Q: The target is a nucleotidyltransferase family protein from Pseudomonadota.

Target sequence: MRPSERLQHQRAAILELATRHHAAHLRVFGSVLHGNDREDSDIDLLADFQPGSTLFDVFALQEALEALLECKVDLATPNGLHARIRDAVLSEARAL

Starting binder: MLELEALVKKVNGEWWLYPAIDGNSDDLQKWFLSGDEMSKEEQIATGKRYLRMLTNNLDIKDDDFEVEIGKDSVLVILELSDEDAEKWLNRY

A: Every structure and outcome here is computed, and none is confirmed by experiment.

Q: What happens when the binder takes Leu33 to Phe and Tyr92 to Met?

A: Leu33 rests on target Leu55 and Phe56, and Tyr92 on target Phe29, Ile85 and Val89. The variant scores about level with the start, which remains the incumbent. Phe33 keeps both partners, while Met92 touches target Ala88 and Val89, perhaps trading one hydrophobic fit for another.

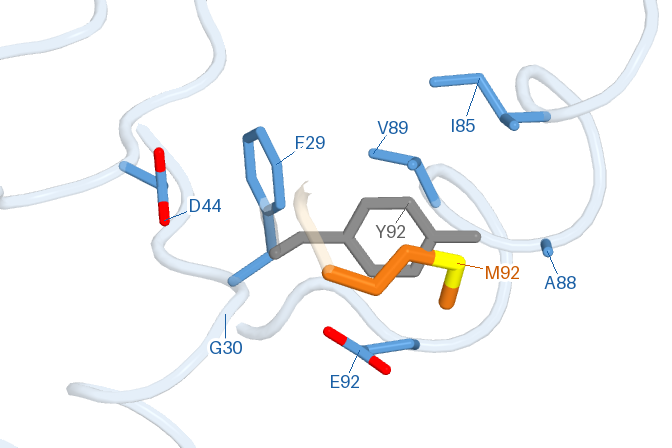
Tyr92 to Met, with the old side chain gray, the new orange, and target residues including Phe29 and Val89 blue. Each close-up shows one of several predicted models, with close polar atoms joined by dashes; the description keeps to bonds found in a majority of the models.

Q: What about Phe32 to Met with Leu89 to Phe?

A: Phe32 touches target Thr54 and shares a backbone hydrogen bond with target Leu55; Leu89 meets target His82. This variant is predicted to bind better and becomes the incumbent. Met32 preserves those contacts, and Phe89 adds target Arg84. An aromatic face suits histidine and arginine, though either mutation could be responsible.

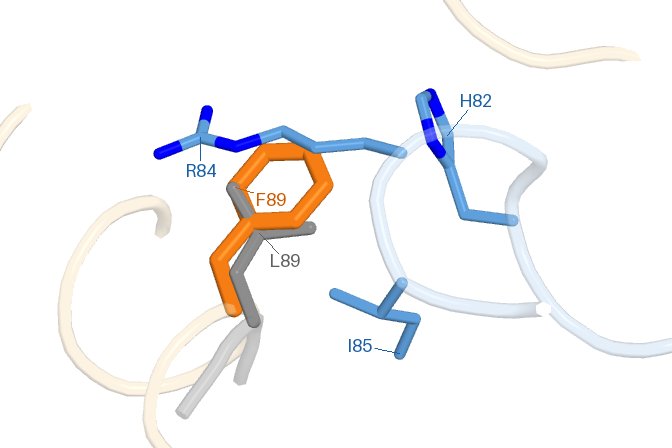
Leu89 to Phe beside target His82, Arg84 and Ile85.

Q: And Leu33 to Phe with Tyr92 to Lys?

A: Here Leu33 touches target Leu55, while Tyr92 lies against target Phe29, Asp44, Asp74, Ile85 and Val89, hydrogen bonding to Asp74. The pair is expected to hurt. Phe33 adds target Phe56, but Lys92 only grazes the surface, suggesting that positive charge cannot replace the ring's packing.

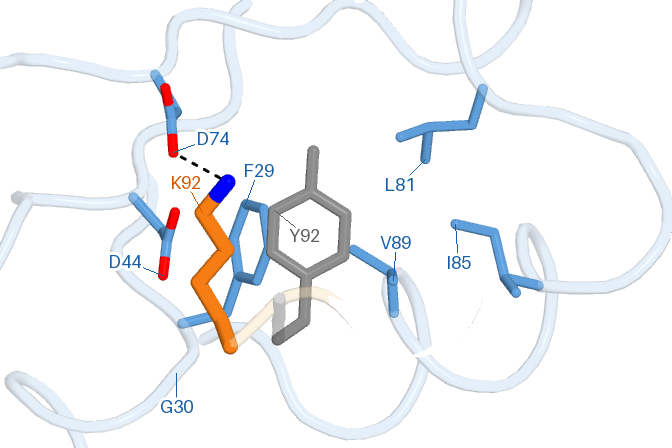
Tyr92 to Lys near target Phe29, Asp44 and Asp74.

Q: How do Ser25 to Glu and Gln29 to Tyr fare?

A: Ser25 has no stable partner; Gln29 hydrogen bonds to target Thr77 and, backbone to backbone, Asn79. Predicted binding is essentially unchanged. Glu25 also lacks a partner, and Tyr29 leans on target Asn79 without either bond. The contacts don't explain this tolerance.

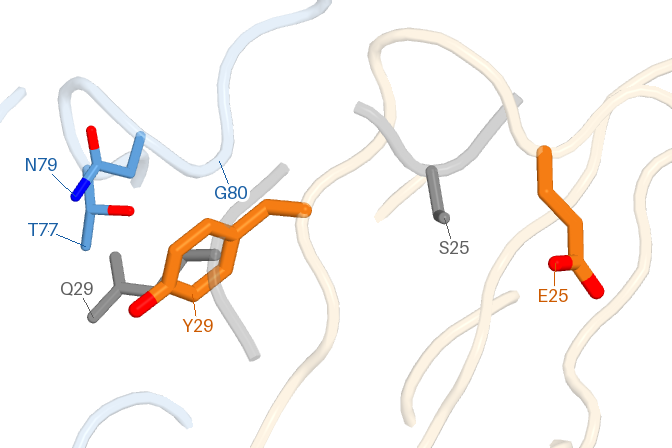
Gln29 to Tyr and Ser25 to Glu, with target Thr77 and Asn79.

Q: What of Trp31 to Ser, Arg49 to Phe and Phe89 to Asp?

A: Trp31 covers target Thr54, Leu55, Val58 and Thr77. Arg49 touches target Phe59 and forms a salt bridge with Glu63, and Phe89 meets target His82 and Arg84. The variant scores far below the incumbent. No reliable binding arrangement emerges, plausibly because two rings and a charge pair vanish together.

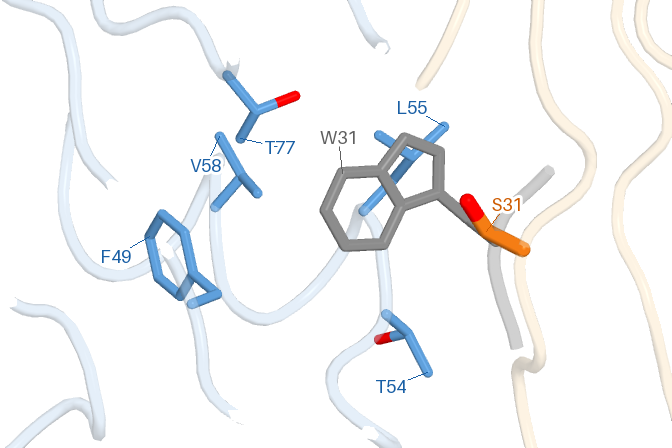
Trp31 to Ser near target Leu55, Val58 and Thr77.

Q: And Arg49 to Ala, Met53 to Arg and Tyr92 to Phe?

A: Arg49 pairs with target Glu63, Tyr92 bonds to target Asp74, and Met53, on the first helix, contacts target Val58, Phe59 and Gln62. These mutations are expected to hurt greatly. Ala49 loses the salt bridge, Phe92 retains only target Ile85, and Arg53 leaves target Val58 while bonding to Gln62 and the Leu75 backbone. New polar contacts apparently cannot repay the losses.

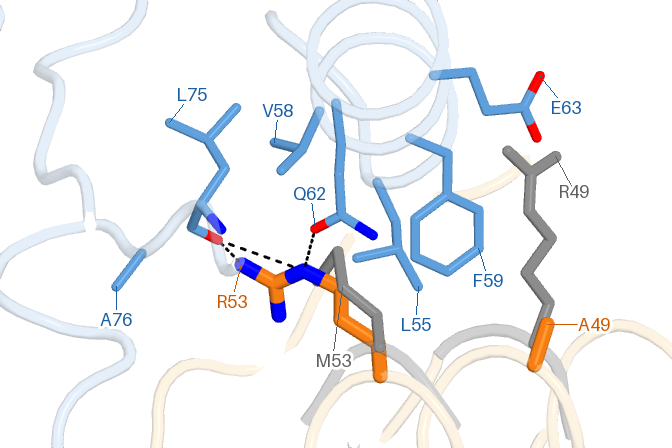
Met53 to Arg and Arg49 to Ala near target Phe59, Gln62 and Glu63.

Q: What do Leu28 to Asp and Thr46 to Tyr do?

A: Leu28 brushes target Asn79 and Leu81; Thr46 touches target Phe56. The variant is predicted to bind worse. Tyr46 keeps its partner and Asp28 skims target Asn79, but binder Asp27 and Gln29 lose their bonds to target Arg86 and Thr77, suggesting a disturbed loop.

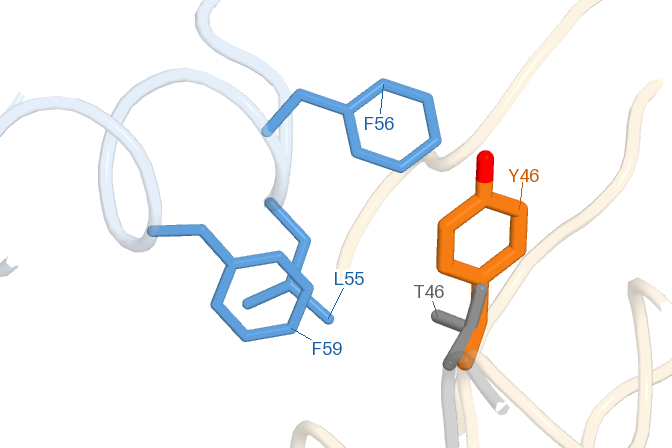
Thr46 to Tyr beside target Leu55, Phe56 and Phe59.

Q: How about Met32 to Gly with Asn56 to Ile?

A: Met32 contacts target Thr54 and Leu55, while Asn56, in a loop, hydrogen bonds with target Lys72 and Val73. The variant scores above the incumbent and replaces it. Gly32 keeps just the backbone bond, and Ile56 settles against target Lys72 and Asp74. Packing may serve better here than bonds that compete with water, though neither mutation is isolated.

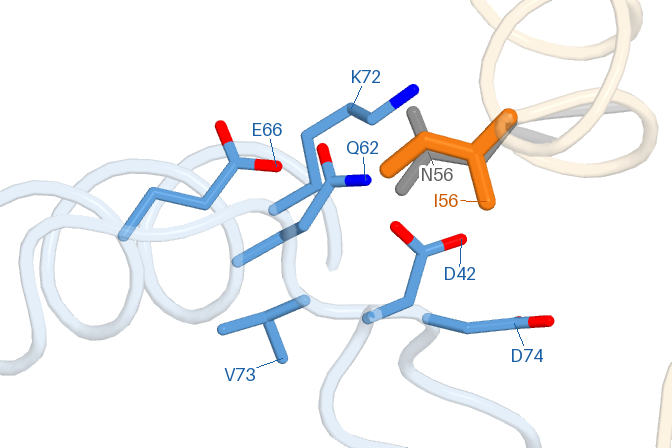
Asn56 to Ile near target Lys72, Val73 and Asp74.

Q: And Ile21 to Val, Gln29 to Glu and Gly32 to Met?

A: Ile21 touches target His82, Gln29 bonds to target Thr77 and Asn79, and Gly32 to target Leu55. The combination is expected to help and becomes the incumbent. Those contacts persist, Met32 regains target Thr54, and binder Trp31 reaches target Phe49. Fuller packing along this strand may contribute, as may glutamate's strength as a hydrogen bond acceptor.

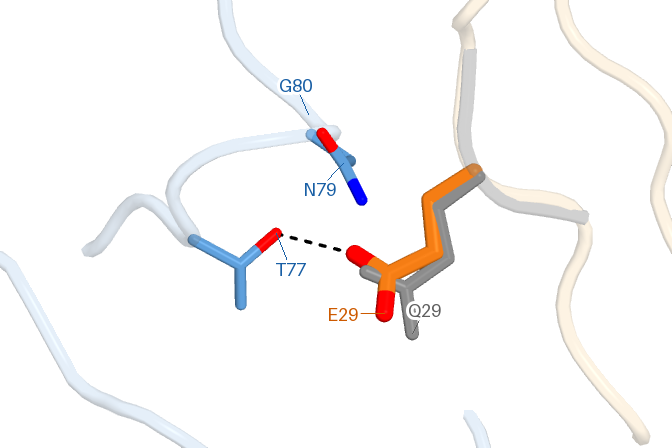
Gln29 to Glu beside target Thr77, Asn79 and Gly80.

Q: What follows from Trp31 to Glu, Asn57 to Gln and Phe89 to Arg?

A: Trp31 occupies the patch around target Leu55, Asn57 grazes target Asp42, and Phe89 meets target His82 and Arg84. The variant is predicted to bind far worse and has no dependable placement. Likely causes are charge on a hydrophobic patch and arginine facing arginine.

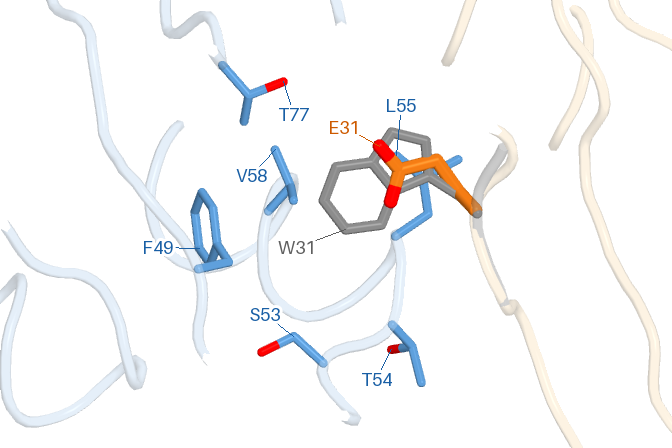
Trp31 to Glu, overlaid on the earlier design's pose, near target Phe49, Leu55 and Val58.

Q: What about Val21 to Leu, Ile56 to Glu and Phe89 to Glu?

A: Val21 and Phe89 share target His82; Ile56 contacts target Lys72 and Asp74. This scores far below the incumbent. Leu21 keeps the histidine, which Glu89 abandons for a salt bridge with target Arg84. Glu56 bonds to target Gln62 but sits near target Asp42 and Glu66, so repulsion probably contributes.

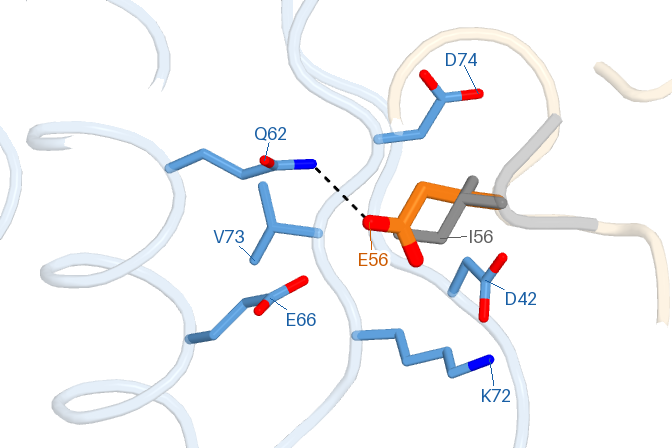
Ile56 to Glu near target Asp42, Gln62 and Glu66.

Q: And Leu17 to Phe, Leu33 to Val and Arg49 to Asn?

A: Both leucines touch target Leu55, with Leu33 also on Phe56; Arg49 engages target Phe59, Gln62 and Glu63. The set is expected to hurt. Phe17 and Val33 keep their partners, but Asn49 retains only target Phe59. Its lost polar bonds may matter, as may packing lost at binder Thr46 and Tyr50.

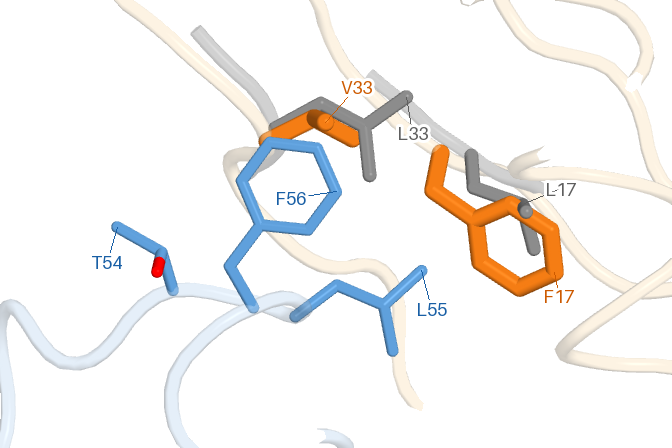
Leu33 to Val and Leu17 to Phe beside target Leu55 and Phe56.

Q: How does Glu29 to Leu with Arg49 to Thr compare?

A: Glu29 bonds to target Thr77 and Asn79, and Arg49 to target Gln62 and Glu63. The variant is predicted to bind much worse. Leu29 and Thr49 merely rest on target Asn79 and Phe59, respectively, suggesting that the missing polar bonds matter collectively.

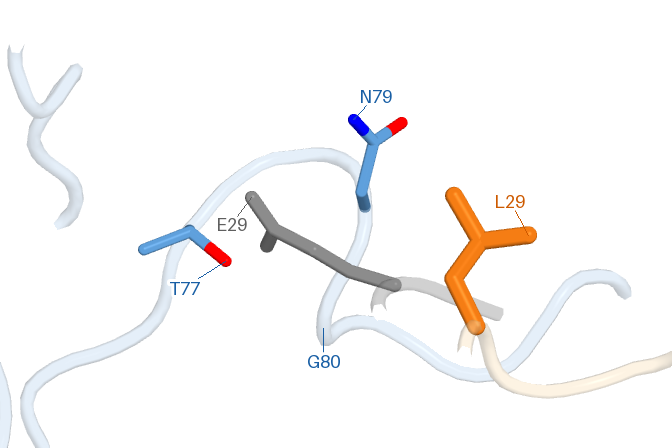
Glu29 to Leu near target Thr77 and Asn79.

Q: What of Val21 to Ser, Arg49 to Leu and Phe89 to Tyr?

A: Val21 and Phe89 contact target His82, and Arg49 pairs with target Glu63. Together the mutations are expected to hurt badly. Ser21 hardly reaches the histidine, Tyr89 keeps only target Arg84, and Leu49 only target Phe59. Two regions seem to loosen at once.

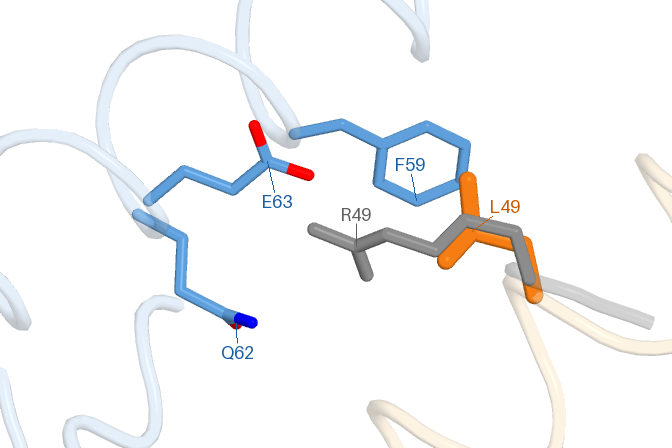
Arg49 to Leu beside target Phe59, Gln62 and Glu63.

Q: And Glu29 to Tyr with Arg49 to Tyr?

A: Glu29 holds target Thr77 and Asn79; Arg49 holds target Phe59, Gln62 and Glu63. The variant scores far below the incumbent, with no trustworthy arrangement to inspect. Since an earlier variant tolerates Tyr29, suspicion falls more on replacing the arginine.

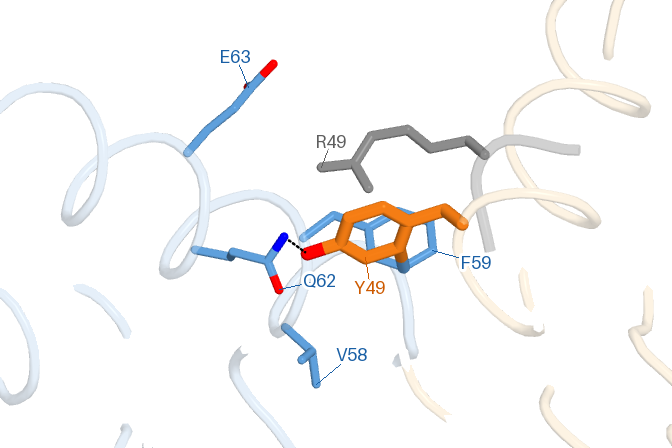
Arg49 to Tyr near target Phe59, Gln62 and Glu63.

Q: What about Asp27 to Thr with Leu33 to Phe?

A: Asp27 bonds through its backbone to target Arg86, and Leu33 touches target Leu55 and Phe56. This variant is predicted to bind far worse. Those contacts survive and Thr27 adds target His82 and Ala83, but binder Trp31, Met32 and Thr46 each lose a packing partner. The binder may shift, though the cause is unclear.

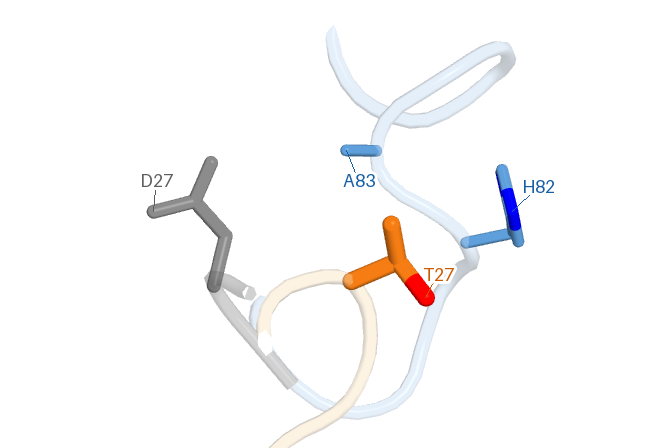
Asp27 to Thr near target His82 and Ala83, with the old binder overlaid on the new pose.

Q: Which design comes out best overall?

A: It carries Ile21 to Val, Gln29 to Glu, Phe32 to Met, Asn56 to Ile and Leu89 to Phe, and is predicted to bind far better than the start.

Final binder: MLELEALVKKVNGEWWLYPAVDGNSDDLEKWMLSGDEMSKEEQIATGKRYLRMLTINLDIKDDDFEVEIGKDSVLVILELSDEDAEKWFNRY

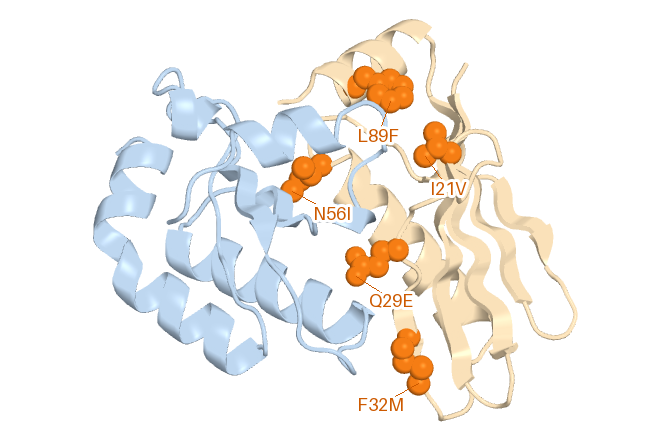
The final complex, with the target pale blue, the binder pale orange and side chains differing from the start as orange spheres.

Q: What does this target want from a binder?

A: The predictions favor hydrophobic cover over target Leu55, Phe56, Val58 and Phe59, supplied by binder Leu17, Trp31, Leu33, Thr46, Tyr50 and Met53, with a backbone bond from Met32. Around that core, they favor Arg49 reaching target Gln62 and Glu63, Glu29 bonding to target Thr77, and nonpolar Ile56 against target Lys72. Val21 and aromatic Phe89 suit target His82, while Tyr92 offers both a ring and a bond to target Asp74.

They disfavor small or charged residues at binder position 31, charge at 53 or 89, an acid at 56, lysine at 92, and every tested replacement of Arg49. Because the mutations come in groups, each preference remains an inference.